Side-chain edits to a nanobody modelled against a DUF4326 domain-containing protein

The binder, a nanobody of 121 residues, covered a surface of the DUF4326 domain-containing protein formed mostly by loops near the target's N-terminus, together with parts of a helix and a strand further along the chain. All structures and changes in binding described here were predicted, not measured.

Target sequence: MGKVVNLYKEPYDVYIGRPGKGQTGYFGNPITVGKPCPLCNQTHNLSDTLICYERYLRNRIETDERFRLAVKSLQDKTLGCFCKPKPCHGDVLLTVAGELNDHS

Starting nanobody sequence: QVQLVESGGGLVQAGGSLRLSCAASGFTISGSNAYWYRQAPGKEREWVAAIIGAEGDIRYADSVKGRFTISRDNAKNTVYLQMNSLKPEDTAVYYCNVSVPLPLGFRENYWGQGTQVTVSA

Backbone model:
């Protein structure tokens, strides 16, 4: 089973945060707390961003095969972000990665 | 040939100091993340310190704050852990990990074999 860790304390296989500090943010959450959501135009608190993030993620997987394969490869990986122990989009990534691998 | 080799461990009396080295060959540590961990017999491995990215963002476990200093020398391709005011509780095998970026946010992790530190009362 994969996990999401705080990258200050644990080594990790994949960075999943936003662009910055020399990193592209390929797996990052584009939905920002306190700004209009690009999917629904509502301004979200933290937990609502994760609901919309899941919609974003699933749509991107359906329309971008390279991204779908990349997400599928995250199964059983350790994902690094700054957010833990708070809930974060990495938990959604791992759930969806598991689903993608169950269909094979 | 890719390697991380730890050195600098040994036996020391309480209150003493040691400097651990973690030398990399076959890859460049510049811009990497580096971590020190330790594991005492019968216990889980615990995080000690980290230096993150090219900017060198540093964090320490509470149990070693003020006594240990992590550093990275890019010219020598080596990570260090300076350990001062050592206590018997610091006795463990110390491991370094260096994590280097790959495309798309993936990382390659390298582990050393460990170096024993023993602090006598």

Residues were numbered sequentially along each chain, without an antibody numbering scheme. Each candidate was made from the running best, initially the starting design, and compared with it. All edits were to the binder.

The first candidate carried E55→Y in CDR2, where the glutamate only grazed target K21. Predicted binding was essentially unchanged, and the edit was not kept. The tyrosine rested against K21, but this peripheral contact apparently added little.

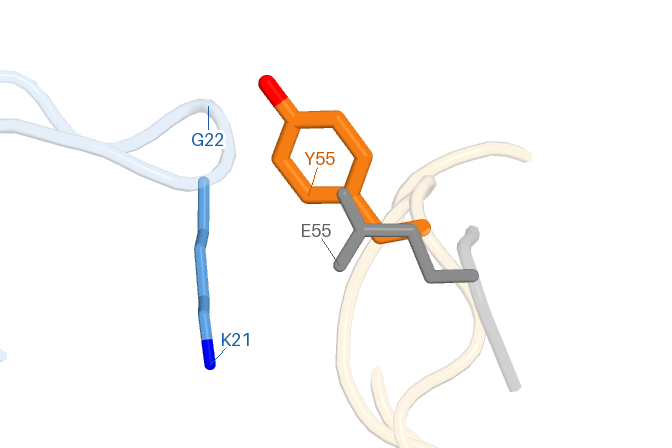
E55→Y beside target K21 and G22, with the old side chain in gray, the new one in orange and target residues in blue. The close-ups each come from a single predicted structure, whose polar contacts are dashed; the text goes by what most predictions agree on, which may be fewer bonds.

The next candidate combined D57→F in CDR2 with L104→F in CDR3. The aspartate had touched and hydrogen-bonded to target Y8, and the leucine had lain against target Y26. The pair lowered predicted affinity and was dropped. Each phenylalanine touched the same tyrosine as its predecessor, but the hydrogen bonds to Y8 from binder positions 57 and 59 disappeared. That loss may explain the decline, although the edits were not separated.

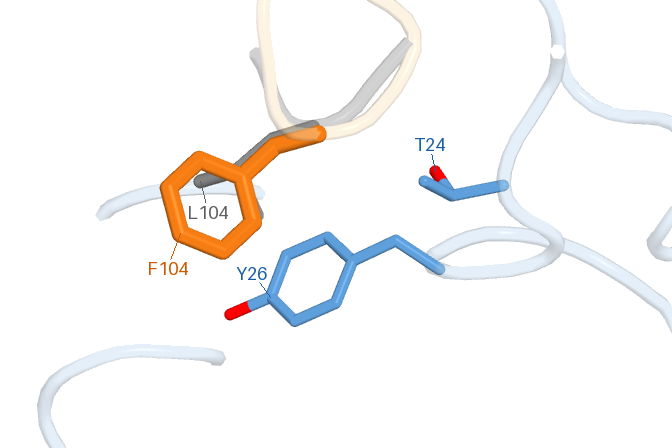
L104→F beside target T24 and Y26.

L104→I changed only the leucine facing target Y26. This sequence was predicted to bind about as tightly as the running best and was not retained. Isoleucine still met Y26, suggesting that the branching of the side chain mattered little.

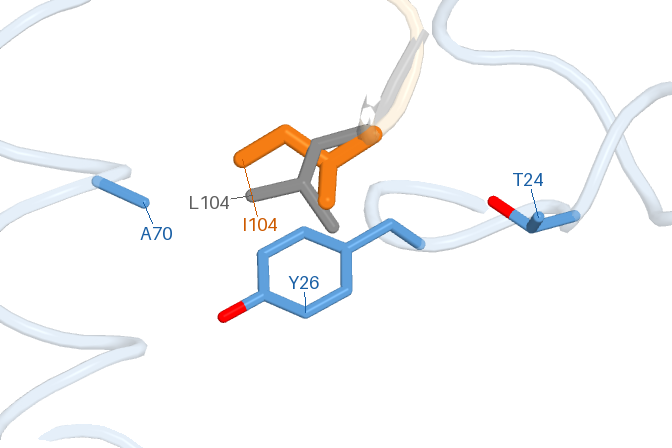
L104→I with target T24, Y26 and A70.

F106→E and N109→A were made together in CDR3. The phenylalanine had nestled among target V14, F27 and L74, while the asparagine had hydrogen-bonded to the backbone of target Y12. Predicted binding suffered greatly, and the pair was discarded. No reliable bound arrangement emerged. Placing a carboxylate in a hydrophobic patch was a plausible cause, but the alanine could have contributed.

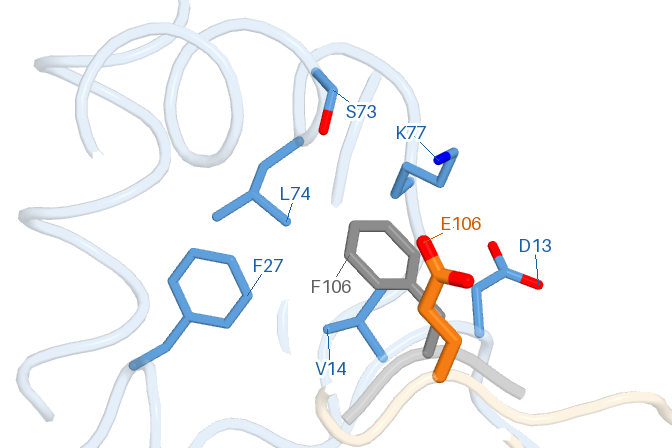
F106→E with target V14, F27, L74 and neighbouring residues.

Another candidate paired G105→Q with F106→S. The glycine had formed a main-chain hydrogen bond with target Y15, next to the phenylalanine's hydrophobic contacts. These edits reduced predicted affinity and were not kept. The placement of the binder was uncertain, so new contacts could not be assigned. Serine may have left the hydrophobic patch uncovered, and glutamine may have crowded the loop.

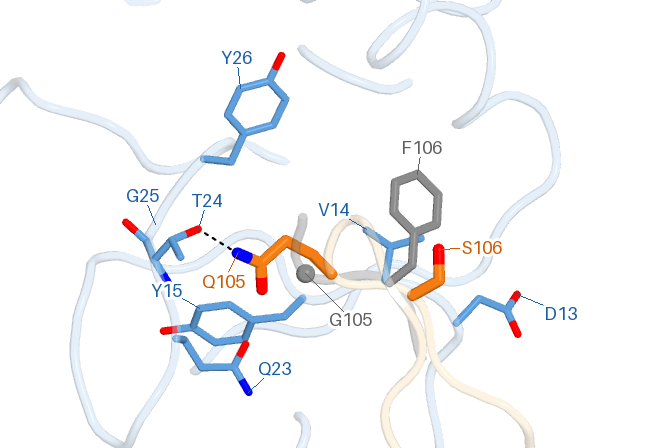
G105→Q and F106→S with target V14, Y15, Y26 and nearby residues.

F106→Q with N109→T again replaced the ring against target V14, F27 and L74 and the amide bonded to the target Y12 backbone. The sequence was predicted to bind more loosely and was set aside. It too gave no trustworthy complex. Every candidate with a polar residue at 106 had fared worse, suggesting a need for a hydrophobic group, though each carried a second edit.

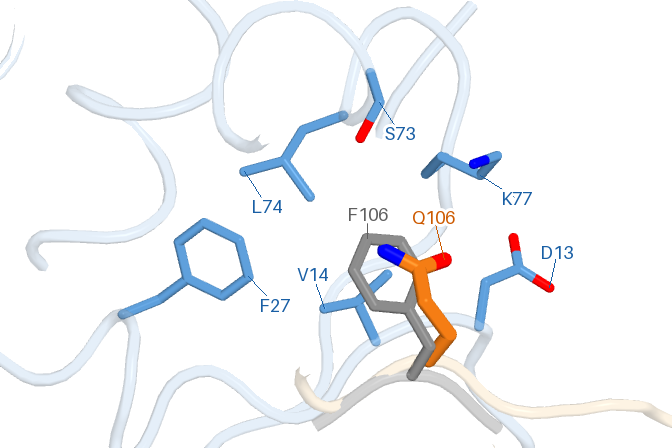
F106→Q with target V14, F27, L74 and surrounding residues.

R59→K altered a CDR2 arginine that lay against target Y8 and hydrogen-bonded to it. Modelled binding stayed about the same, and arginine was retained. Lysine kept the contact without the hydrogen bond, and binder Y35 lost touch with target P11. The arginine's hydrogen bond therefore seemed dispensable on its own.

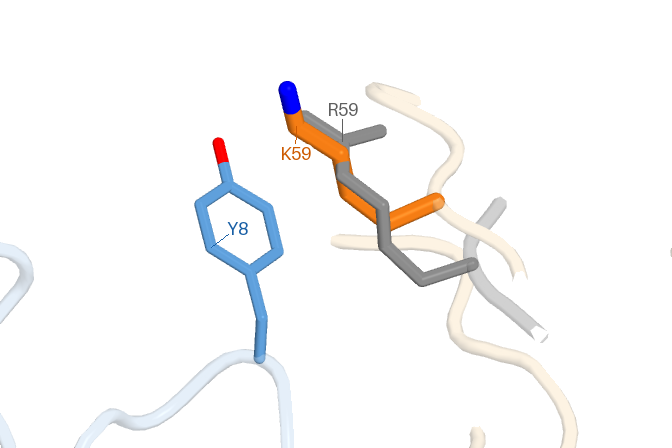
R59→K beside target Y8.

Y35→W in CDR1 was combined with L104→N. The tyrosine had hydrogen-bonded to the backbone of target L7 and E10 and pressed against K9, E10 and P11; the leucine had touched target Y26. The pair left predicted affinity roughly level and was not adopted. Tryptophan bonded to the backbone of target L7 and Y8 and covered E10, P11 and Y12, while asparagine still reached Y26. Another aromatic hydrogen-bond donor could apparently serve at 35, unless the edits had offsetting effects.

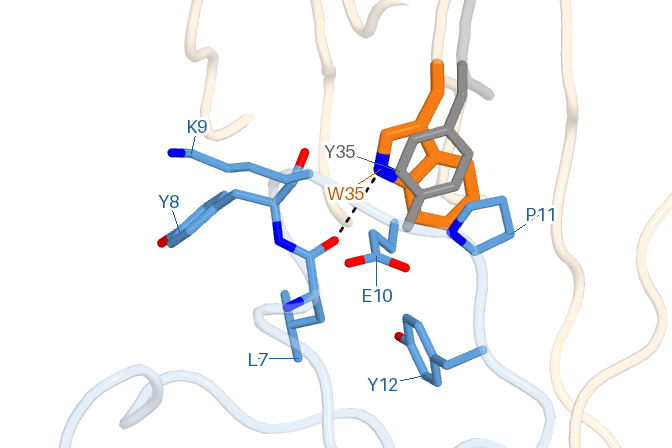
Y35→W with target residues L7 through Y12.

G105→L added a side chain to the residue whose backbone paired with target Y15. The sequence was predicted to bind less tightly, so glycine stayed. Leucine preserved the backbone bond and touched target Y15 and F27, but binder L104 lost target Y26 and binder F106 lost target F27. The added bulk probably displaced its neighbours, a cost that glutamine might also have carried.

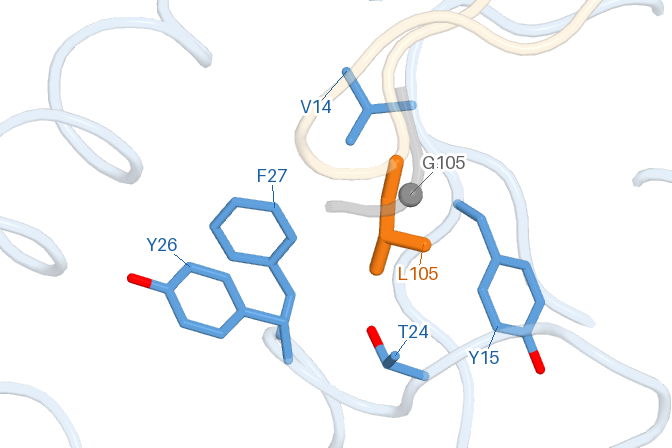
G105→L with target V14, Y15, T24, Y26 and F27.

N109→K replaced the asparagine bonded to the backbone of target Y12. It made no clear difference to predicted binding and was not kept. Lysine gave up that bond, lay along target P11 and Y12, and formed a salt bridge with target D13. The exchange seemed roughly even, and this tolerance pointed towards position 106 as the likelier problem in the earlier pairs.

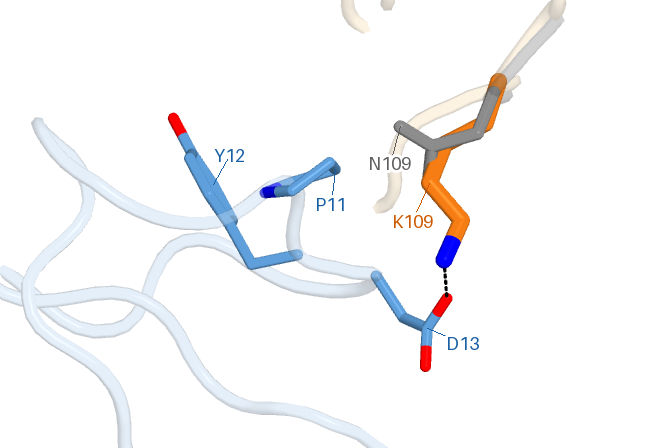
N109→K with target P11, Y12 and D13.

Y35→D removed the ring that contacted the target loop from L7 to P11. It sharply lowered predicted affinity and was discarded. The model could not place this binder with confidence. Unlike tyrosine or tryptophan, aspartate offers neither a broad surface nor a donor for backbone carbonyls, and its charge may have been unwelcome near target E10.

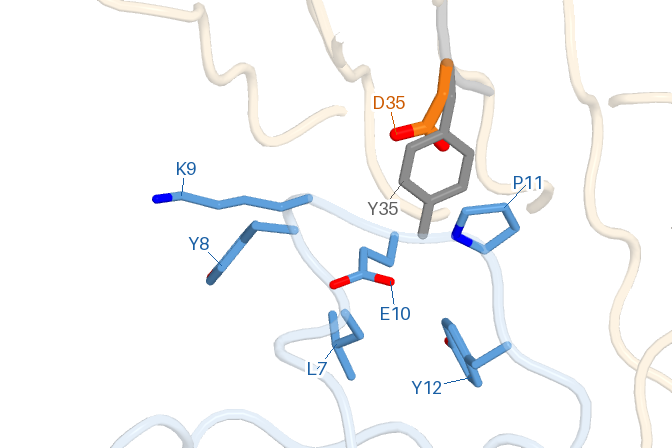
Y35→D, laid onto the earlier design's pose, with target L7 through Y12.

N33→I changed a CDR1 asparagine that hydrogen-bonded to target Y12. The sequence was expected to bind with much the same tightness and was not retained. Isoleucine leaned on Y12 instead, so nonpolar contact apparently compensated for the missing bond.

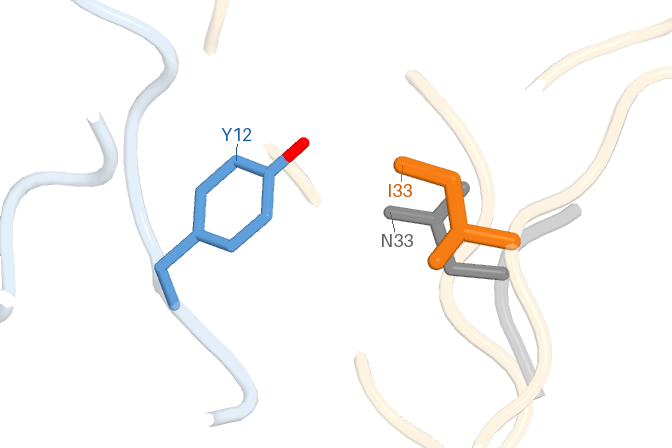
N33→I beside target Y12.

A54→P in CDR2 was paired with R107→Y in CDR3. The alanine had no persistent target contact, whereas the arginine lay against target Y12 and D13 and shared a backbone hydrogen bond with D13. The pair improved predicted binding and became the running best. Tyrosine preserved those interactions and added a hydrogen bond to target Q23, while proline only brushed target K21. The new bond or a stiffer CDR2 could have helped, but neither edit was tested alone.

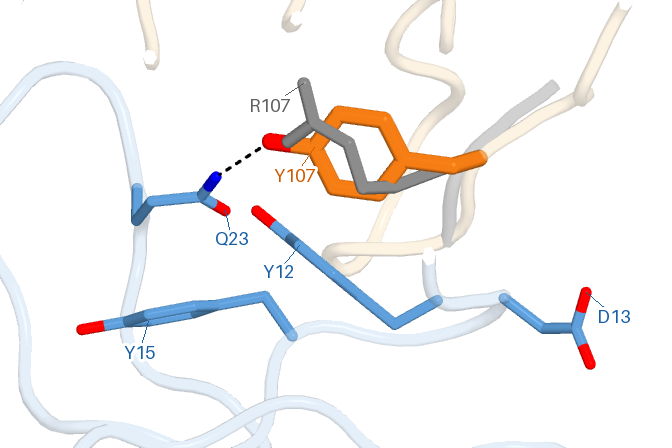
R107→Y with target Y12, D13, Y15 and Q23.

F106→W enlarged the ring that, in this running best, touched target V14, F27, L74 and K77. Predicted affinity held about steady, and phenylalanine was kept. Tryptophan contacted target D13, V14, L74 and K77 but not F27, while binder L104 lost target Y26 and binder Y107 no longer rested against D13. The larger ring seemed to redistribute contacts without a net gain.

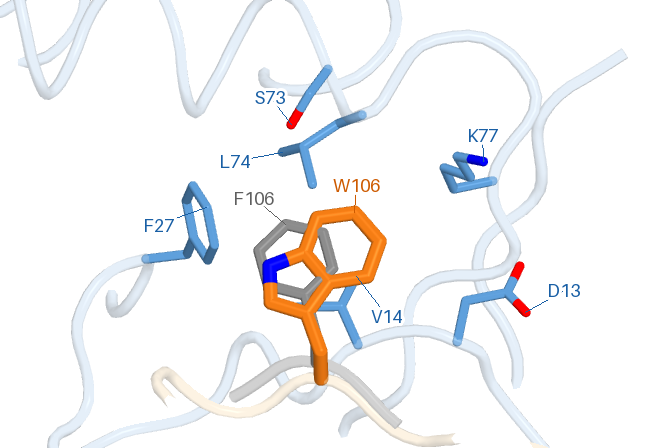
F106→W with target D13, V14, F27, S73, L74 and K77.

E55→Y was then made alongside P54 and Y107, where the glutamate had no lasting target contact. This sequence was predicted to bind more tightly and became the running best. Tyrosine again lay against target K21, whose aliphatic stem can suit an aromatic face. The adjacent proline may have positioned the ring more favorably, but the contacts alone did not explain the difference from the first candidate.

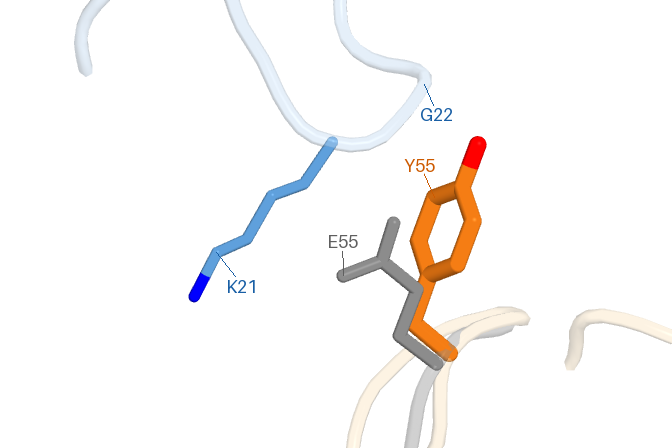
E55→Y beside target K21 and G22.

S99→G removed a CDR3 side chain that made only glancing contact with target P11. Predicted binding improved, and the edit was carried forward. Glycine had no consistent contact of its own, but binder N33 now rested against target Y12 as well as hydrogen-bonding to it. Extra room or backbone flexibility may have allowed a closer fit.

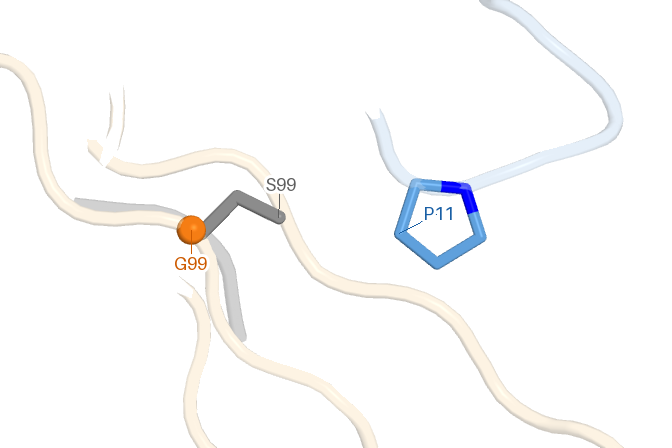
S99→G beside target P11.

This candidate was the overall best, carrying A54→P, E55→Y, S99→G and R107→Y. Its interface was modelled with confidence, and its predicted binding was far better than that of the starting design.

Final nanobody sequence: QVQLVESGGGLVQAGGSLRLSCAASGFTISGSNAYWYRQAPGKEREWVAAIIGPYGDIRYADSVKGRFTISRDNAKNTVYLQMNSLKPEDTAVYYCNVGVPLPLGFYENYWGQGTQVTVSA

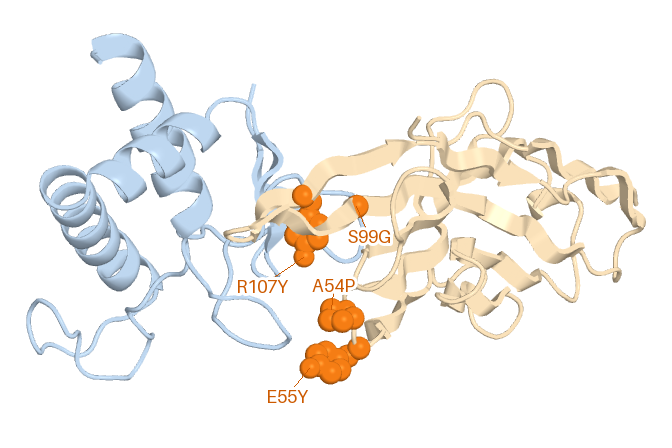
The whole final complex, with the target in pale blue, the binder in pale orange and side chains that differ from the start as orange spheres.

Overall, the predictions favored an aromatic hydrogen-bond donor at binder position 35 against the target's L7 to P11 loop, and a large hydrophobic ring at 106 against target V14 and L74. Binder Y37, W47, I52, N97 and W111 also lined that loop but were never varied. Backbone bonds from binder 105 and 107 to target Y15 and D13 held CDR3 alongside the target. The favored combination also had tyrosine at 107 reaching target Q23, proline at 54 beside a tyrosine at 55 facing target K21, and glycine at 99.

Binder positions 33, 59, 104 and 109 tolerated substitutions without predicted gain. The predictions argued against aspartate at 35 and bulk at 105. Less directly, because these came from paired edits, they also disfavored polar residues at 106 and the joint loss of the hydrogen bonds from binder D57 and R59 to target Y8.